# A minibinder against protein-L-isoaspartate O-methyltransferase

An arginine stood out at the binding site on *Myxococcus xanthus* protein-L-isoaspartate O-methyltransferase, placing a positive charge beside a patch rich in leucine, valine and proline. Nothing was measured: all structures and effects on binding described here were computed.

Target sequence: MGDWGRADYLSRHGIKDARVLEAIARLNRADFVPEDLREEASADSPLPIGHGQTISQPYVVALMTEALQLQGDERVLEIGTGSGYQTALLSLLCREVYSVEIVPELAQSAREVLGRQGFENVSFREGDGSLGWPDQAPFDAILAAAAPPDVPLQLLSQLKPGGRMIIPVGPRGGTQQLLRIQRALRPGEVPQVESLLSVRFVPMTGQPLSQG

Starting binder, 87 residues: MSIREKVKKLIEDYKELQEETPKKWKDFPKLIKYLEDLLEKGDFEKLLNEMIFYVKIHGATYGNEEKAEELAKKIIEVYDEYQRQKQ

Co-folded model of the target and the binder:
């Protein structure tokens, strides 16, 4: 049995997409955190997962996923595989997830967790997420769970017409703006860009925040 | 002015927008190179649609939103003119 308590909490706090809430209810966040932190997995807060990285706050994960407006047939690029929790959520809501992680240990552990749980529509790549995944581009949607200081041109170029991108952008260690970028579907139409929320994500480079 | 000349002017206007914007987009030189390659190929429809996209992101992310909107309007006008000439 998944995590209906979390889905109920998120619904009461503004997440409205029933498909997103149902997918969250099918997941157990405890499966994606270190063993010694599993008792804390029920909290609506980020948790450390090693290597200077975190599993994002469940509310933020849900908000970002809802904002992608997934219909179920999308090829989705995820930047920052991390624990694999966001990856698992996307896997339930789209056709295929292409996930890029720069930290080798996290890439390996996420692959193992997702494989053990039977998620079969995920492709993993170890590498610099700001470069996207050109061999698999273009994508219907892009979700970045790590923050660059600028919008990476490579990610923008890999987004299909009509595609949506959710990406936190801003200074390392400071407050970023979570942007929703939608490329126009038809020639001559105007693309949409809006700020959804102020956030604090780990850097897309994988470097620890306390770099000396 | 020909469409090619108008598109070339739009690219120069975009360079001016970046010069007047205090926060710089790191990949802007690569973006301009890309647009100039499209200009050389004569791929005006793709160039104009790509430029609209990047100018809107510029305004929303790096600032100078009023001038970015002015440029976006100019790009749309040239796009509409180009479409009429193709008819």
């Amino acid at each position: 049995m998944g995590d209906w308590g979390r889905a109920d909490y998120l619904s009461r706090h503004g997440i409205k997409d029933a498909r997103v809430l149902e997918a969250i209810a099918r997941l157990n966040r405890a499966d994606f955190v270190p063993e010694d932190l599993r008792e804390e997995a029920s909290a609506d807060s980020p948790l450390p997962i090693g290597h200077g990285q975190t599993i994002s706050q469940p509310y933020v994960v849900a908000l970002m996923t809802e904002a992608l407006q997934l219909q179920g047939d999308e090829r989705v690029l995820e930047i920052g595989t991390g624990s694999g929790y966001q990856t698992a959520l996307l896997s339930l809501l789209c056709r295929e997830v292409y996930s890029v992680e720069i930290v080798p240990e996290l890439a390996q552990s996420a692959r193992e967790v997702l494989g053990r749980q039977g998620f079969e529509n995920v492709s993993f790549r170890e590498g610099d997420g700001s470069l996207g995944w050109p061999d698999q581009a273009p994508f219907d949607a892009i979700l970045a769970a790590a923050a660059p200081p600028d919008v990476p041109l490579q990610l923008l170029s890999q987004l299909k017409p009509g595609g949506r991108m959710i990406i936190p952008v801003g200074p390392r260690g400071g407050t970023q703006q979570l942007l929703r970028i939608q490329r126009a579907l038809r020639p001559g139409e105007v693309p949409q860009v809006e700020s959804l929320l102020s956030v604090r994500f780990v850097p897309m480079t994988g470097q620890p925040l306390s770099q000396g | 002015m020909s469409i090619r000349e108008k598109v070339k002017k739009l690219i120069e206007d975009y360079k001016e927008l970046q010069e007047e914007t205090p926060k710089k987009w790191k990949d802007f030189p690569k973006l301009i190179k890309y647009l100039e390659d499209l200009l050389e190929k004569g791929d005006f429809e793709k160039l104009l649609n790509e430029m609209i996209f990047y100018v809107k992101i510029h305004g929303a992310t790096y600032g100078n939103e009023e001038k970015a909107e002015e440029l976006a309007k100019k790009i749309i006008e040239v796009y509409d003119e180009y479409q009429r000439q193709k008819q």

That arginine, Arg183, formed a salt bridge with Glu50 on the binder's third helix. From the same helix, Phe53, Tyr54 and Ile57 gathered around target Leu156, while Asn49, Ile52 and Lys56 met the target loop running through Pro187 and Pro191. Binder Trp25 and Tyr62 lay against target Asp150.

## 1. K30E/Y79F

The substitutions were K30E/Y79F, and the predicted hold on the target was slightly tighter. On binder helix 2, Lys30 had only grazed target Leu153, whereas Glu30 rested against Leu209. On helix 4, Phe79 kept the tyrosine's contacts with target Pro187 and Gly188. The binder also shifted, so neither substitution could be credited alone. This mutant became the baseline.

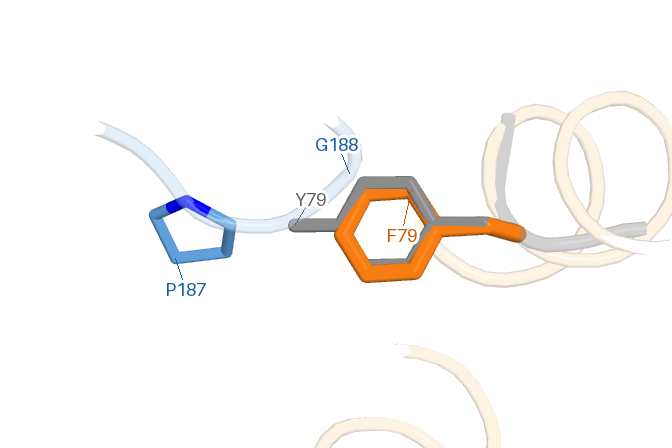
Y79F beside target Pro187 and Gly188, with the old binder overlaid on the new pose, the old side chain gray, the new one orange and target residues blue. Here and below, any dashes link polar atoms that lie close in one sampled model; the text goes by what most predictions agree on, which may be fewer bonds.

## 2. N49Y

Introducing N49Y into the binder decreased its predicted affinity. Asn49 had touched target Pro187 and hydrogen-bonded to the Gly188 backbone. Tyrosine reached further across the target, bonding to Arg183 and the Ala184 backbone, but gave up the Gly188 bond. The wider contact apparently did not repay that loss, and Asn49 stayed.

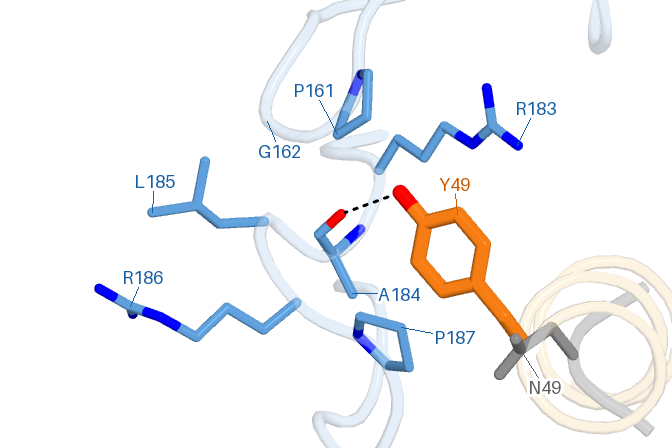
N49Y among target Pro161, Arg183, Ala184, Arg186 and Pro187.

## 3. K56F

For K56F, the computed consequence for complex formation was a gain. Lys56 had lain against target Val190 and Pro191; phenylalanine kept both and reached Val193. A ring probably suited this nonpolar surface better than a charged side chain did. The binder moved as well, bringing its Trp25 onto target Leu156 and its Asp27 onto target Leu153. K56F was carried forward.

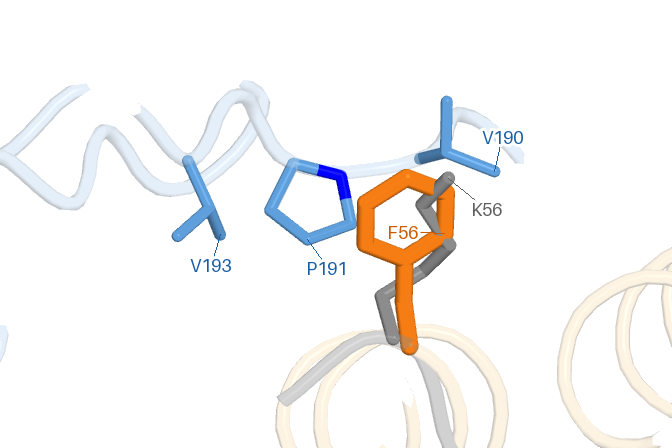
K56F with target Val190, Pro191 and Val193, the old binder overlaid on the new pose.

## 4. A60M

The A60M mutant was predicted to keep roughly the affinity of the baseline. Ala60, on binder helix 3, already touched target Val193, and the longer methionine found no further partner. The substitution was not kept.

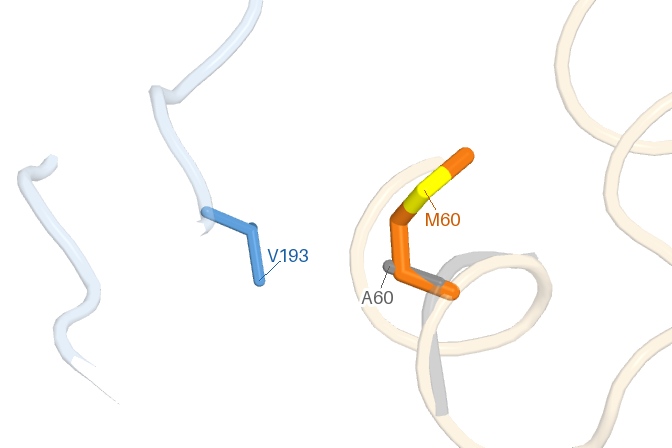
A60M beside target Val193.

## 5. N49H

With N49H, modelled affinity was compromised. Histidine still lay against target Pro187 but lacked asparagine's hydrogen bond to the Gly188 backbone. With no contacts changing elsewhere, this pointed more directly than N49Y to the value of that bond. The baseline kept Asn49.

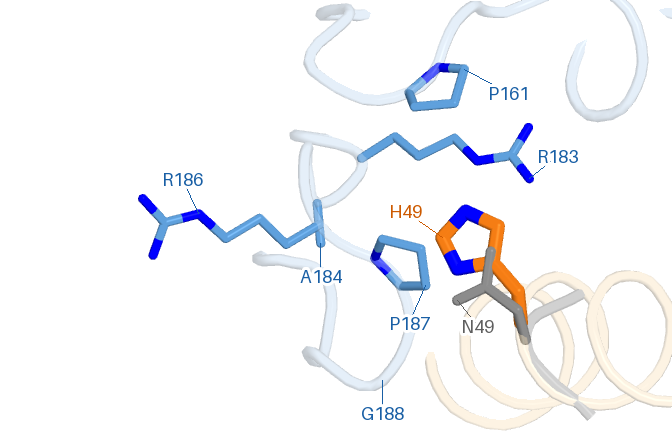
N49H near target Arg183, Pro187 and Gly188.

## 6. F53Y

The substitution was F53Y, and the binder's computed hold was tighter. Phe53 had sat among target Leu156, Ile181, Arg183 and Pro191. Tyrosine let go of Ile181, kept the others and added a hydrogen bond to the Leu156 backbone. Its hydroxyl plausibly satisfied a backbone group while the ring continued to cover nonpolar surface. This mutant became the baseline.

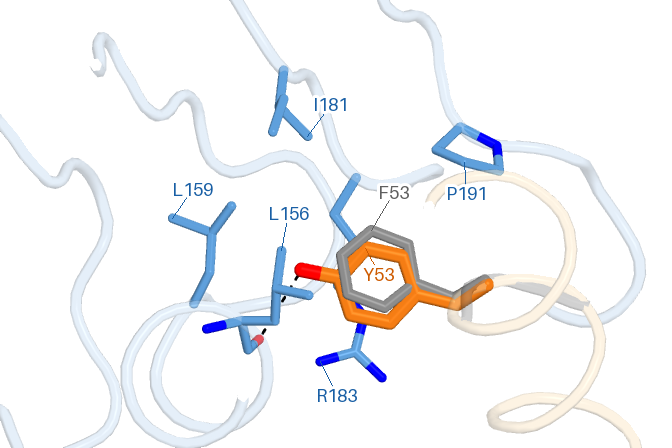
F53Y among target Leu156, Leu159, Ile181, Arg183 and Pro191.

## 7. Y34E

Introducing Y34E greatly decreased predicted affinity. Tyr34, on binder helix 2, had made no consistent contact with the target. Glutamate touched target Leu153, but the binder shifted: its Trp25 lost target Leu156 and the bond to the Val151 backbone, and its Lys26 backbone lost a bond to target Asp150. The tyrosine may have supported the binder's own fold, though the contacts did not establish this. Tyr34 was retained.

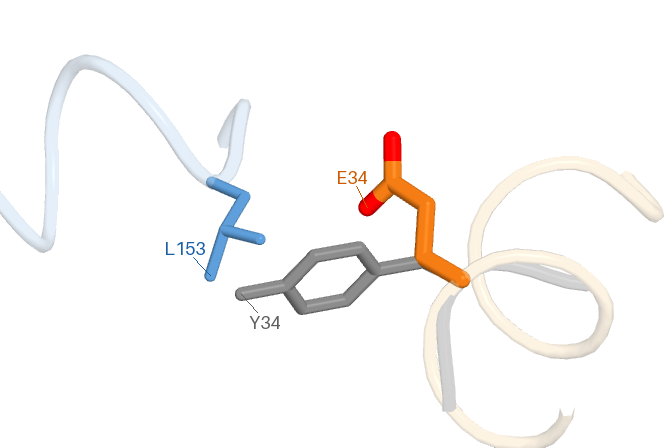
Y34E beside target Leu153, the old binder overlaid on the new pose.

## 8. A60M/F79Y

A60M/F79Y made little difference to modelled complex formation. Binder Met60 again touched only target Val193, and the restored Tyr79 met target Pro187 and Gly188 as phenylalanine had. Since A60M alone had been neutral on an earlier baseline, the hydroxyl at position 79 probably mattered little too. The baseline was unchanged.

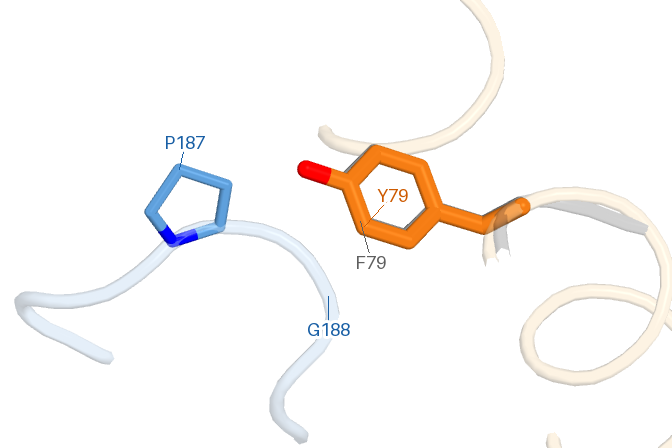
F79Y beside target Pro187 and Gly188.

## 9. E30V

The E30V mutant was expected to bind about as well as the baseline. By this stage, binder Glu30 lay against target Leu153 and hydrogen-bonded to Gln154. Valine preserved only the Leu153 contact, suggesting that the bond contributed little, as is common where water competes for polar groups. Glu30 stayed.

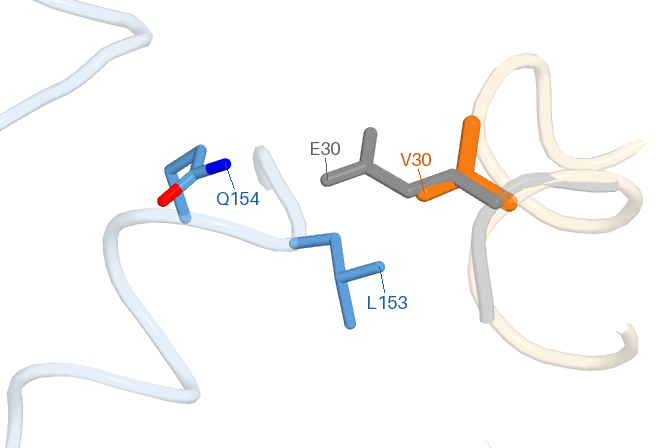
E30V with target Leu153 and Gln154.

## 10. F56R

With F56R, predicted affinity was severely compromised. Phe56 had covered target Val190 and Pro191, but arginine left both and touched Val193. The binder shifted, and its Trp25 and Lys26 lost their hydrogen bonds to target Val151 and Asp150. Lysine had also fared worse than phenylalanine here, consistent with a surface poorly suited to positive charge. The baseline kept Phe56.

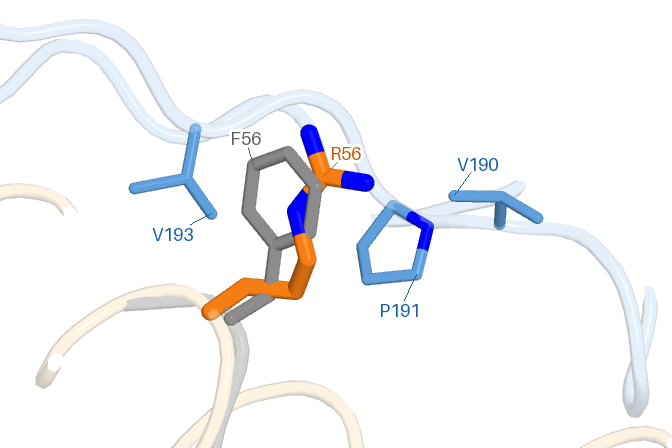
F56R with target Val190, Pro191 and Val193, the old binder overlaid on the new pose.

## 11. A60Y

The substitution was A60Y, and the modelled hold was neither appreciably tighter nor looser. Tyrosine kept alanine's contact with target Val193 and added a hydrogen bond to the Ser195 backbone. Meanwhile, binder Tyr62 lost its bond to the target's Val151 backbone, which may have offset the addition. Ala60 remained.

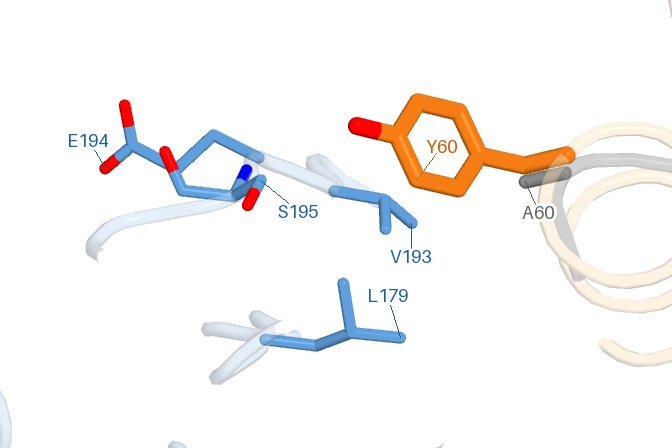
A60Y among target Leu179, Val193, Glu194 and Ser195.

## 12. D27I

Introducing D27I sharply decreased computed affinity. Asp27, on binder helix 2, had both touched target Leu153 and hydrogen-bonded to its backbone. Isoleucine contacted Leu153 and Leu209, but its side chain could not form that bond. Binder Leu31 and Ile57 also came away from target Leu153 and Leu156, respectively. Aspartate seemed to position the binder against this target helix, and it was retained.

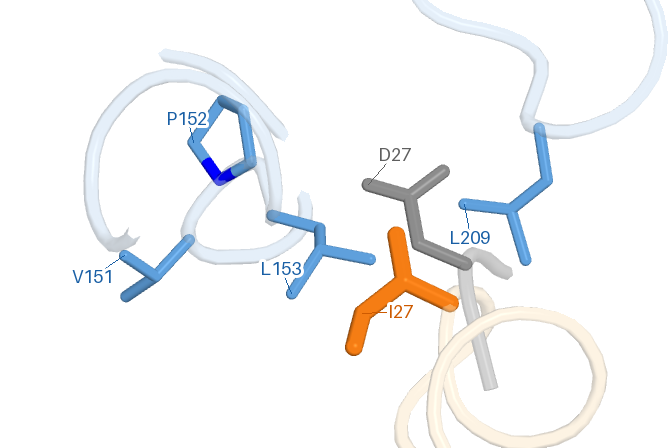
D27I near target Val151, Pro152, Leu153 and Leu209.

## 13. N49W/Y62W

For N49W/Y62W, the predicted consequence for complex formation was a slight loss. Binder Trp49 spread over target Pro161 and Leu185 through Pro187, trading the Gly188 backbone bond for one to the Arg186 backbone. Further along binder helix 3, Trp62 bonded to target Asp150 in place of tyrosine's bond to the Val151 backbone. The result fitted the earlier losses at position 49, but the two effects could not be separated. Neither substitution was kept.

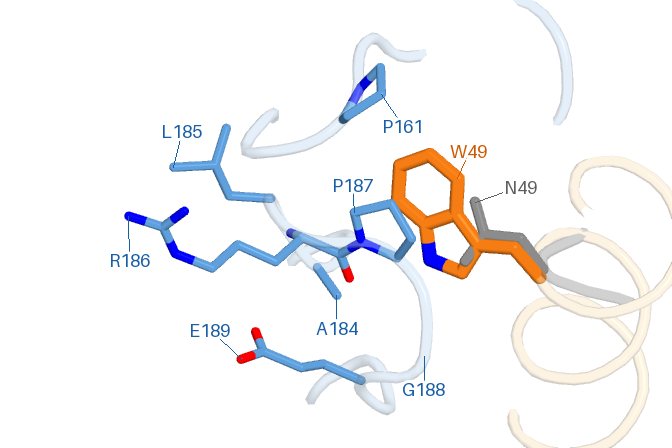
N49W with target Pro161, Leu185, Arg186, Pro187 and Gly188.

## 14. Y53E

The Y53E mutant was predicted to lose a great deal of affinity. Glutamate formed a salt bridge with target Arg183 and still touched Leu156 and Pro191, but tyrosine's bond to the Leu156 backbone disappeared. The binder shifted, taking its Trp25 off target Leu156. Because phenylalanine had lacked the same bond at less cost, losing the ring or placing charge against nonpolar residues probably added to the damage. Tyr53 stayed.

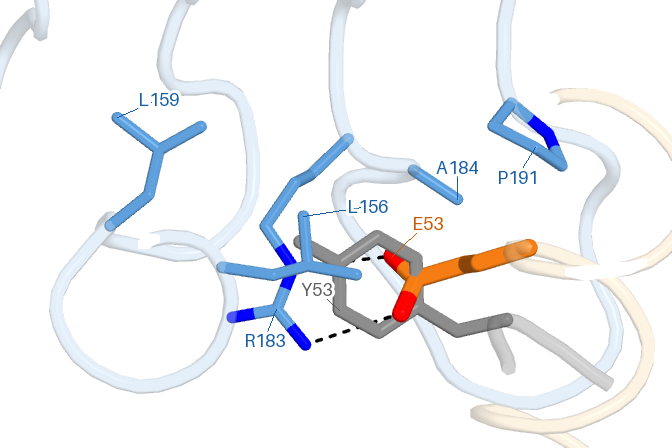
Y53E among target Leu156, Arg183 and Pro191, the old binder overlaid on the new pose.

## The resulting design

The best design was mutant 6, carrying K30E/F53Y/K56F/Y79F. It was predicted to bind far better than the starting binder, and its interface was modelled with confidence.

Final sequence: MSIREKVKKLIEDYKELQEETPKKWKDFPELIKYLEDLLEKGDFEKLLNEMIYYVFIHGATYGNEEKAEELAKKIIEVFDEYQRQKQ

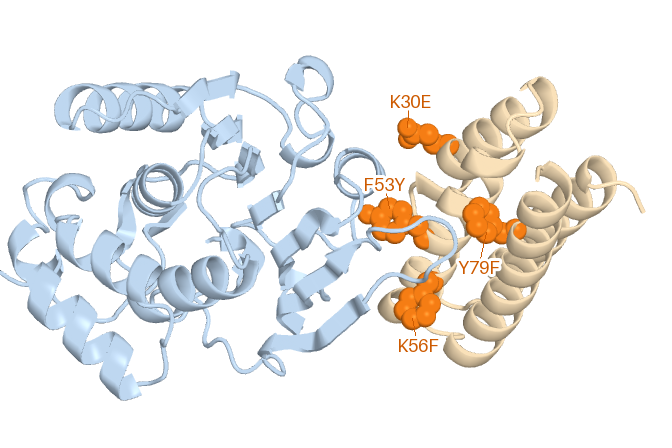
The whole final complex, with the target pale blue, the binder pale orange and the side chains that differ from the start as orange spheres.

## What this target wants from a binder

The predictions favored aromatic side chains in the middle of binder helix 3: tyrosine at 53, to cover target Leu156 and bond to its backbone, and phenylalanine at 56, over target Val190 and Pro191. On the flanks, they favored short polar residues that bonded to the target's backbone, namely binder Asp27 at Leu153 and binder Asn49 at Gly188.

Binder Trp25, Tyr54 and Ile57 completed the packing around target Leu156, Glu50 paired with target Arg183, and Tyr62 bonded to target Val151, although none was varied alone. Binder position 60 tolerated larger residues without predicted benefit, position 30 accepted glutamate or valine, and position 79 appeared to accept phenylalanine or tyrosine.

The predictions argued against glutamate at 53, positive charge at 56, rings at 49 and isoleucine at 27. They also disfavored glutamate at 34, even though the original tyrosine made no lasting contact with the target. Extra contacts were generally a poor trade when they came at the cost of these positions' bonds to the target's backbone.